The starting design is a nanobody modelled against a SnoaL-like domain-containing protein from Betaproteobacteria. Every structure and binding effect we will discuss is predicted, and none is measured.

Here is the target: MTISQAGADNWLRNYGKAWEEAAPQRAGELFTEDCRYYETPFSEPEIGRDGVAKYWQAVPDSQSDVVFQHMVLAVQGQTVIAHWSASFTRLPSGNHVRLDGVFVLEFTDAGLCSSLREWWHREETPPK

And here is the starting nanobody: EVQLVESGGGLVQAGGSLRLSCVASGIIISSRVMAWYRQPPGNERDWVATIGEYFINYADSVKGRFTVSRDNAKNTLYLQMNSLEPEDTATYYCWDARTDIWGQGTLVTVSS

Predicted starting complex, target first:
Amino acid sequence: MTISQAGADNWLRNYGKAWEEAAPQRAGELFTEDCRYYETPFSEPEIGRDGVAKYWQAVPDSQSDVVFQHMVLAVQGQTVIAHWSASFTRLPSGNHVRLDGVFVLEFTDAGLCSSLREWWHREETPPK
Amino acid sequence: EVQLVESGGGLVQAGGSLRLSCVASGIIISSRVMAWYRQPPGNERDWVATIGEYFINYADSVKGRFTVSRDNAKNTLYLQMNSLEPEDTATYYCWDARTDIWGQGTLVTVSS
Repeated sequence: MTISQAGADNWLRNYGKAWEEAAPQRAGELFTEDCRYYETPFSEPEIGRDGVAKYWQAVPDSQSDVVFQHMVLAVQGQTVIAHWSASFTRLPSGNHVRLDGVFVLEFTDAGLCSSLREWWHREETPPK
Repeated sequence: EVQLVESGGGLVQAGGSLRLSCVASGIIISSRVMAWYRQPPGNERDWVATIGEYFINYADSVKGRFTVSRDNAKNTLYLQMNSLEPEDTATYYCWDARTDIWGQGTLVTVSS
């Protein structure tokens, strides 16, 4: 089973919309019930749709003015490699945050993500 | 007890249209991630489309021709199939992601 580049792009667009709308439940919907979400290689993953939504609660709690961008770099079988970037204002500090990273995504037959691994760099600057 | 019952299958000429229904009981579909699959005669089950509250995705082979939707008041999932081709001949199933429950299927035959 192979996810198409268009299907992967649509999924990432919806990931971005969930972030820009600060909507943890919308993000959770993109994943399987038993997914693994590796925000960092150093910690246990968040598990399942509910685990993703719980982890994402930080978005509405601490971020505003989110902008997300992505580019699908490669699709091989059900594996997708994507570059992404995001910027937002961190609350309550007001700091401007920029993230630039890579996703390695695994998909199922249903076009849902079963594994998300990410690596990213962060730049955070004080408000003026 | 969760049940999914598909209907609307039948024989149709190539280029024609059909609308499939999947009536759900035991769950409220409005917030569920659900999907349509199909199994061509003698072949593996293939994914067709997935629909959630905020997210819809299609297999490349059906994109632009098939539309998944739902009527929350009737607790029913739909698959509108247009521009049907003989390769679309299959038994079509609906599926609920949370329970991993499948319907019994409805047969679609597309004649050339």

Numbering runs sequentially along each chain, with no antibody scheme. The binder's CDR2 makes much of the interface. Its Phe55 lies against target Trp11, Asn14, Leu30 and Leu112, while the backbone of residues 53 to 55 hydrogen-bonds to target Glu29. Binder Ile56 and Asn57 bond to the helix bearing Gly7 and Asn10, and Thr50 reaches the target loop at Ala110. Around this, CDR1 contributes Val33, CDR3 contributes Trp95 and Arg98, and the framework adds Trp47 and Asp60. This is our working design until a variant outperforms it.

## Design 1: T50F

My guess from the prediction is that T50F greatly weakens binding. Binder Thr50 hydrogen-bonds to the backbone of target Ala110, and with phenylalanine the model cannot place the binder reliably. The ring has no hydroxyl to offer and is probably too bulky here. We keep threonine.

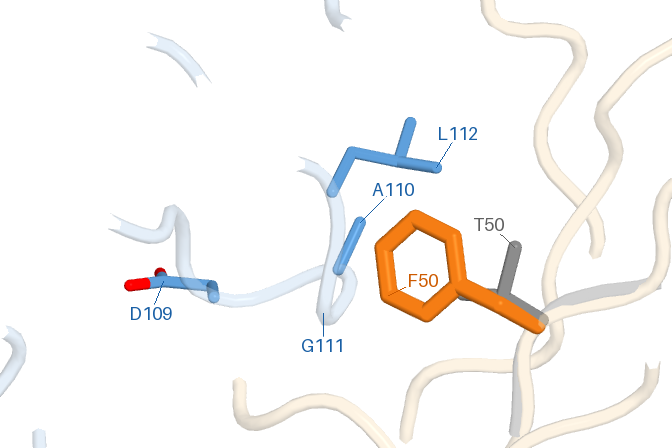
T50F on the earlier pose near target Ala110, with the old side chain gray, the new one orange and target residues blue, as in every close-up. Throughout, dashed lines are the polar contacts of just the one model drawn; the text goes by what most predictions agree on, which may be fewer bonds.

## Design 2: V33Q

The predicted grip of the V33Q variant loosens sharply. Binder Val33, in CDR1, rests against target Glu29, Arg49 and Leu112, whereas the glutamine variant finds no dependable position. Two of those neighbors are charged, but their side chains have hydrocarbon stems, which may suit a compact nonpolar partner better than a long amide.

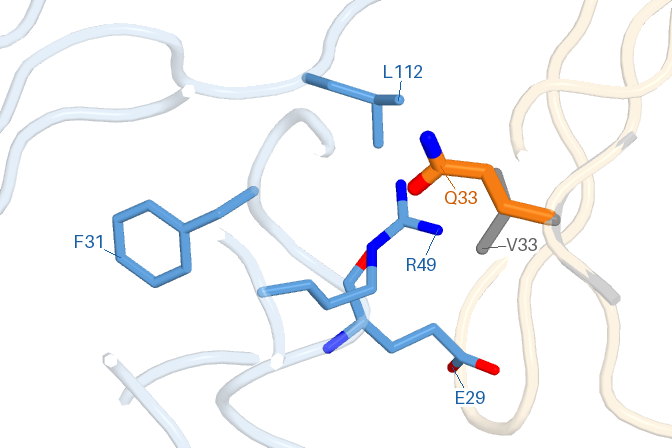
V33Q on the earlier pose, with target Glu29, Arg49 and Leu112.

## Design 3: N57D

With N57D introduced, the computed affinity falls steeply. Binder Asn57 hydrogen-bonds to target Asn10 and the Gly7 backbone, and the variant has no trustworthy pose. Aspartate is nearly the same shape, but it is charged and cannot donate a hydrogen bond, so I suspect the amide matters.

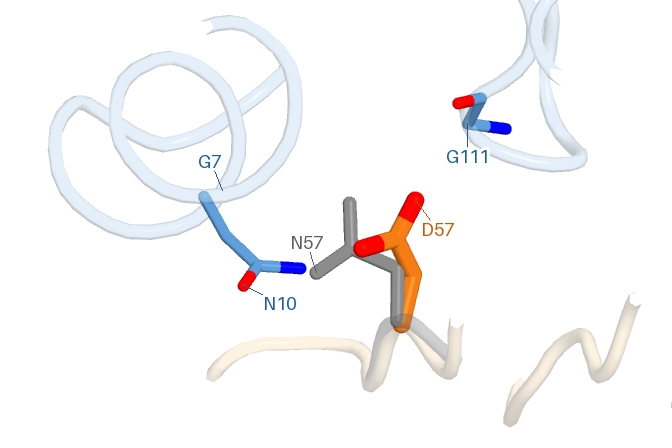
N57D on the earlier pose, beside target Gly7 and Asn10.

## Design 4: F55L

Going by the model, my guess is that F55L weakens binding. The binder's Phe55 ring sits among target Trp11, Asn14, Leu30 and Leu112. Leucine is also hydrophobic, yet the placement becomes uncertain, perhaps because a smaller, branched side chain cannot cover the same surface.

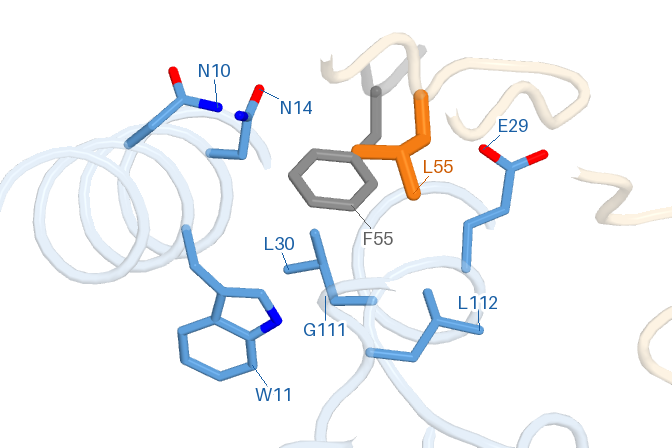
F55L, with target Trp11, Asn14, Leu30 and Leu112.

## Design 5: R98V

The modelled grip of the R98V variant is much looser. Binder Arg98, in CDR3, lies along target Glu33 and forms a salt bridge with it. Valine has neither the reach nor the charge, which plausibly explains why no clear pose emerges. The starting sequence is still our working design.

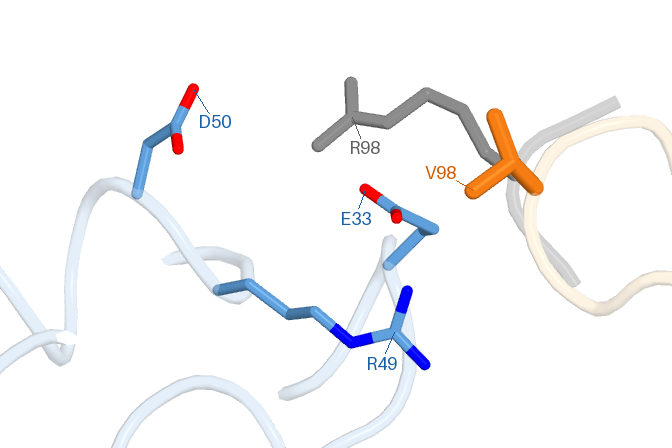
R98V, with target Glu33, Arg49 and Asp50.

## Design 6: E53T/F55Y

With E53T/F55Y introduced, the predicted affinity rises. Binder Thr53 keeps the backbone bond to target Glu29, without the negative charge that Glu53 placed nearby. Tyr55 retains the phenylalanine's contacts, also leans on Glu29, and adds a hydrogen bond to the backbone of target Gly111, presumably through its hydroxyl. This comparison cannot divide the credit between the edits. Both enter the working design.

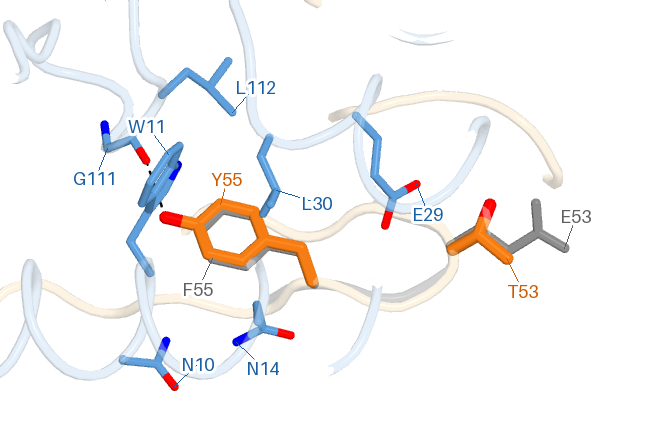
E53T/F55Y, with target Trp11, Asn14, Glu29, Leu30, Gly111 and Leu112.

## Design 7: G52V/N57D

My guess from the calculation is that G52V/N57D severely weakens binding. Binder Gly52 only brushes target Glu29, Asn57 bonds to Gly7 and Asn10, and changing both leaves the pose unresolved. N57D was already damaging alone, so we learn little about valine here.

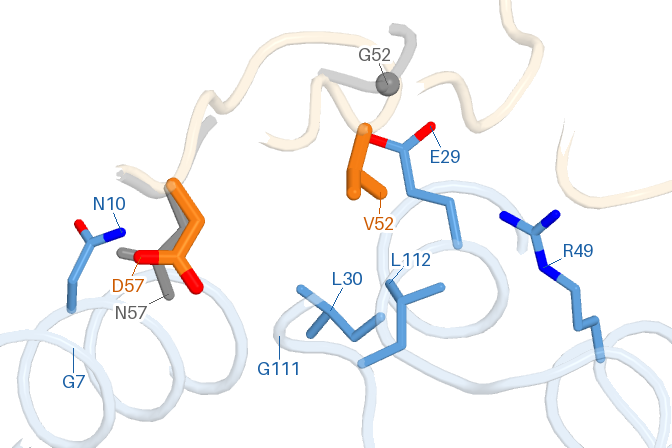
G52V/N57D on the earlier pose, with target Gly7, Asn10 and Glu29.

## Design 8: Y55N

The grip of the Y55N variant is predicted to loosen drastically. Binder Tyr55 spans the patch from target Trp11 to Leu112 and bonds to Gly111. Asparagine gives no reliable complex. It can make hydrogen bonds, but is probably too short and polar to replace the ring.

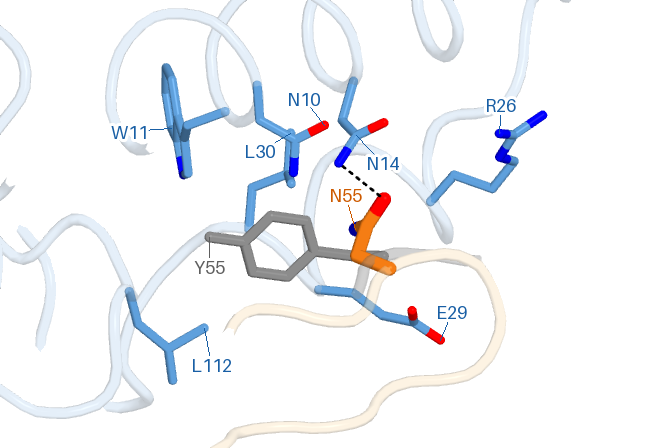
Y55N, with target Trp11, Asn14, Leu30 and Leu112.

## Design 9: S31D

With S31D introduced, the modelled affinity rises. Neither serine nor aspartate at this CDR1 position keeps up any contact with the target, so the contacts do not explain the gain. An effect on loop shape or overall charge is possible. Asp31 joins Thr53 and Tyr55 in the working design.

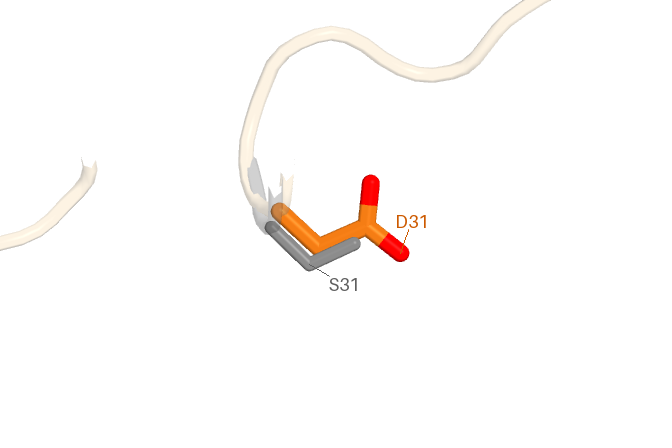
S31D, with no target residue near enough to draw.

## Design 10: V33N

My guess, based on the prediction, is that V33N weakens binding considerably. Binder Val33 touched target Glu29, Arg49 and Leu112, but the binder now docks differently, with Asn33 against target His70 and bonded to its backbone. That bond belongs to another arrangement altogether. As with glutamine, an amide seems ill suited to the original site.

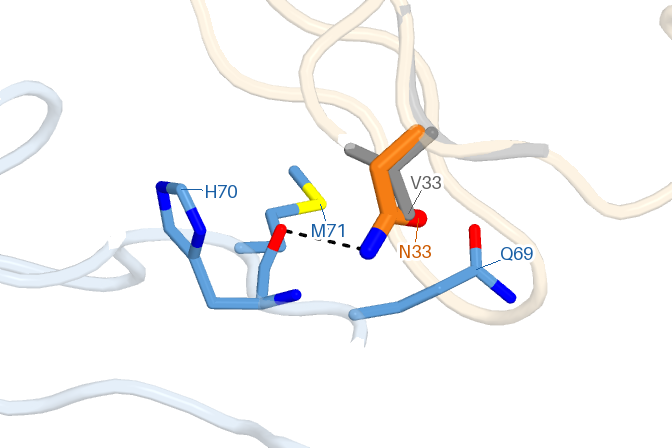
V33N near target Gln69, His70 and Met71, with the old binder laid onto the new pose.

## Design 11: V33P/T50E

The computed grip of the V33P/T50E variant loosens greatly. The edits replace the binder's valine beside target Leu112 and its threonine bonded to Ala110, and no convincing pose remains. Proline constrains the backbone, while glutamate is longer than threonine and lacks its hydroxyl. Either could be responsible.

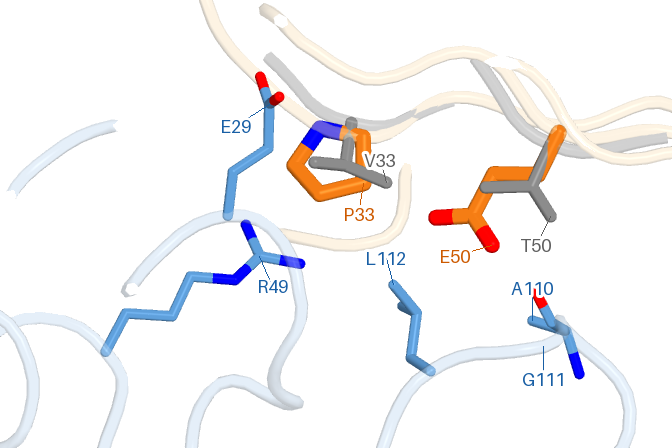
V33P/T50E on the earlier pose, with target Glu29, Arg49, Ala110 and Leu112.

## Design 12: N57G/A97L

With N57G/A97L introduced, the expected affinity drops a long way, and the pose is uncertain. Glycine removes the binder side chain that meets target Gly7 and Asn10. Leucine adds bulk in CDR3, where Ala97 just grazed target Glu33 and Arg49. Losing the amide may be enough, but the effects cannot be separated.

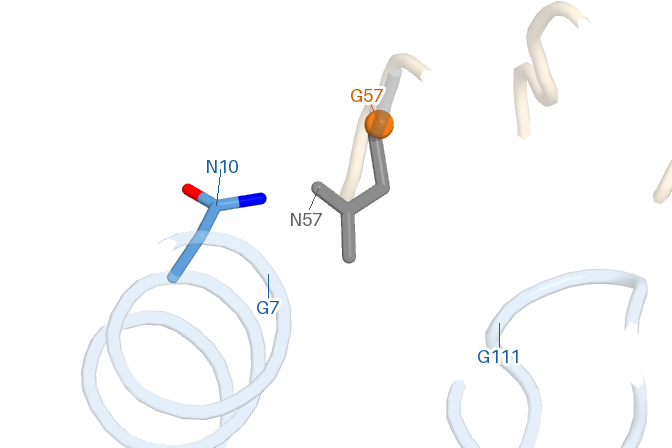
N57G on the earlier pose, with target Gly7, Asn10 and Gly111.

## Design 13: N57I

From the model, my guess is that N57I makes binding far weaker. Isoleucine cannot reproduce the side-chain hydrogen bonds of binder Asn57 at target Gly7 and Asn10. The binder relocates, putting Ile57 against target Met71 and Leu73. Together with the aspartate result, this suggests that the original site needs a neutral polar group.

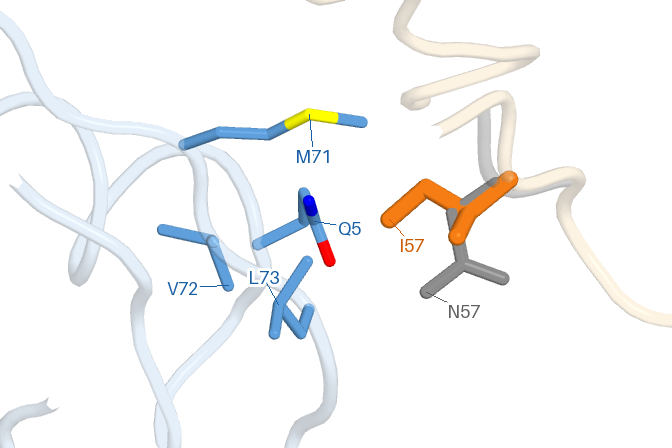
N57I near target Met71, Val72 and Leu73, with the old binder laid onto the new pose.

## Design 14: G52S/I56N

The predicted grip of the G52S/I56N variant slackens markedly, with no settled pose. Binder Gly52 skims target Glu29, and Ile56 bonds to target Asn10 through its backbone, which asparagine could do in principle. One or both edits may disturb the shape of CDR2.

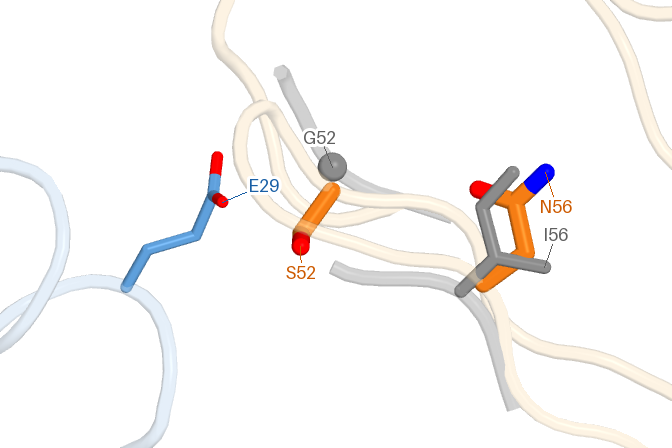
G52S/I56N on the earlier pose, with target Glu29.

## Design 15: G52V

With G52V introduced alone, the computed affinity falls heavily, and the model cannot seat the binder. The glycine's light contact with target Glu29 hardly accounts for so large a loss. I infer that there is little room for a side chain, or that CDR2 needs a backbone shape that glycine adopts most easily.

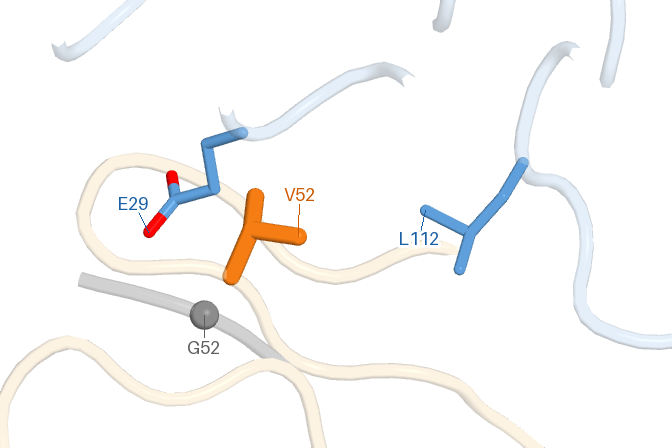
G52V on the earlier pose, with target Glu29 and Leu112.

## Design 16: Y55F

My guess from the prediction is that Y55F weakens binding a great deal. This removes only the hydroxyl of binder Tyr55, the likely partner of the target Gly111 backbone, yet the pose becomes unreliable. That supports a real contribution from tyrosine in design 6. The starting design did dock with phenylalanine, though, so the size of the loss may depend on the other edits.

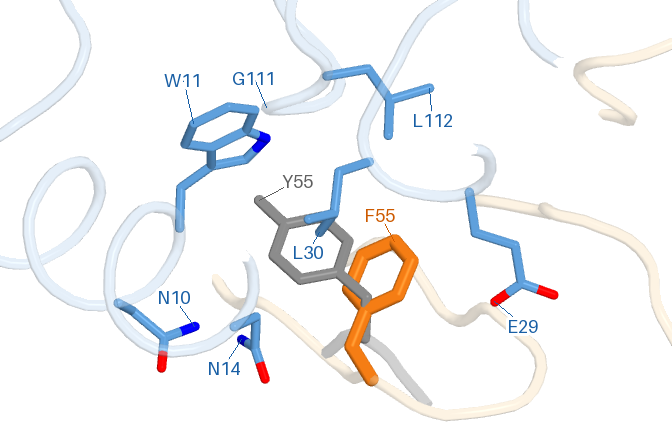
Y55F, with target Trp11, Leu30, Gly111 and Leu112.

## Design 17: G52N

The modelled grip of the G52N variant loosens sharply. Where binder Gly52 sat near target Glu29, Asn52 ends up elsewhere, touching target Met71 and hydrogen-bonding to His83 in a changed pose. The original arrangement apparently accommodates this polar side chain no better than valine.

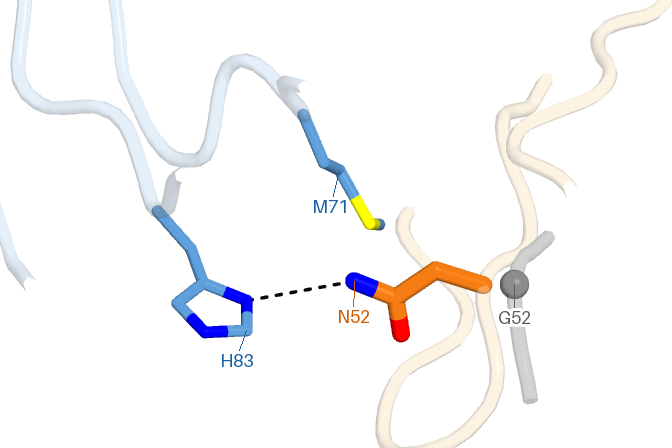
G52N near target Met71 and His83, with the old binder laid onto the new pose.

## Design 18: G52R

With G52R introduced, the predicted affinity falls steeply. Arginine in place of binder Gly52 could in principle pair with target Glu29, but no credible complex appears. Space or loop shape seems to matter more here than complementary charge, and we keep glycine.

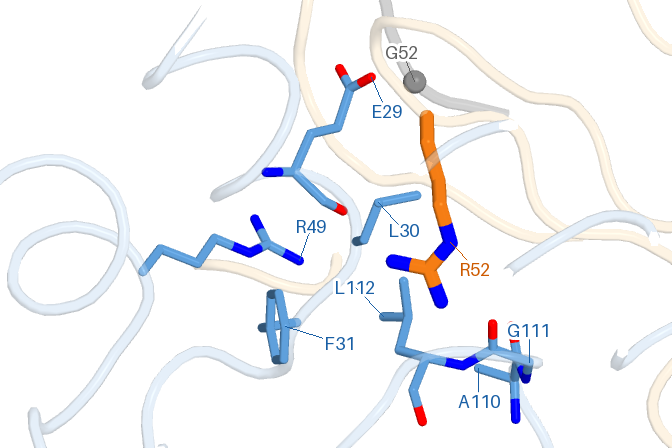
G52R on the earlier pose, with target Glu29, Leu30, Arg49 and Leu112.

## Design 19: T53D

My guess from the calculation is that T53D strengthens binding. Binder Asp53 keeps threonine's backbone bond to target Glu29 and brings a negative charge back beside that glutamate, so the contacts do not explain the improvement. It cautions us against attributing the gain in design 6 to charge removal. Asp53 is carried forward.

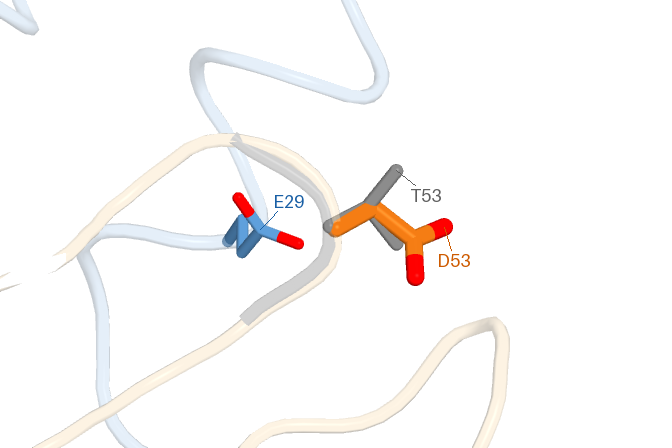
T53D, with target Glu29.

## What the target wants

Design 19 is the best overall. It carries S31D/E53D/F55Y relative to the start and is predicted to bind far better, with a confidently modelled interface.

Here is its sequence: EVQLVESGGGLVQAGGSLRLSCVASGIIISDRVMAWYRQPPGNERDWVATIGDYYINYADSVKGRFTVSRDNAKNTLYLQMNSLEPEDTATYYCWDARTDIWGQGTLVTVSS

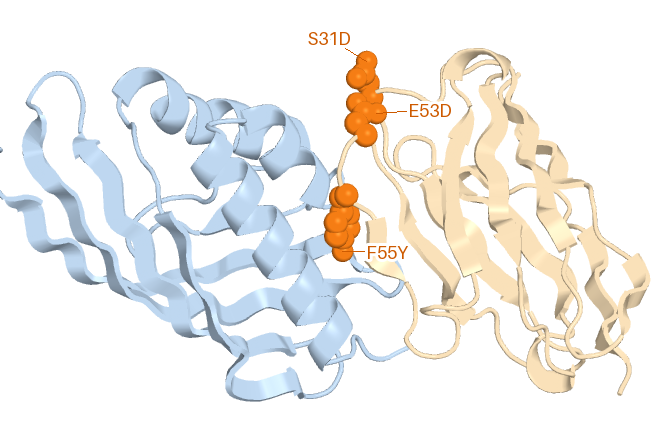
The whole final complex, with the target pale blue, the binder pale orange and side chains that differ from the start as orange spheres.

The predictions favor an interface centered on CDR2. Binder position 55 wants tyrosine, with its ring against target Trp11, Asn14, Leu30 and Leu112 and a hydrogen bond to the Gly111 backbone. Position 57 wants asparagine's neutral amide for target Gly7 and Asn10, and position 52 wants glycine, beside the backbone stretch that holds target Glu29.

Around that center, the models favor compact, nonpolar Val33, small, hydroxyl-bearing Thr50 for target Ala110, and long, positive Arg98 for target Glu33. Aspartates at 31 and 53 help for reasons the contacts leave open. Binder Tyr37 and Trp47 at target Asp109, Tyr54 at Arg26, Asp60 at Ser4 and Trp95 at Ala110 also contribute contacts, but none is tested by an edit.

The predictions argue against any side chain at 52, amides at 33, a bulky ring at 50, an acidic or hydrophobic residue at 57, and giving up either the tyrosine at 55 or the salt bridge at 98.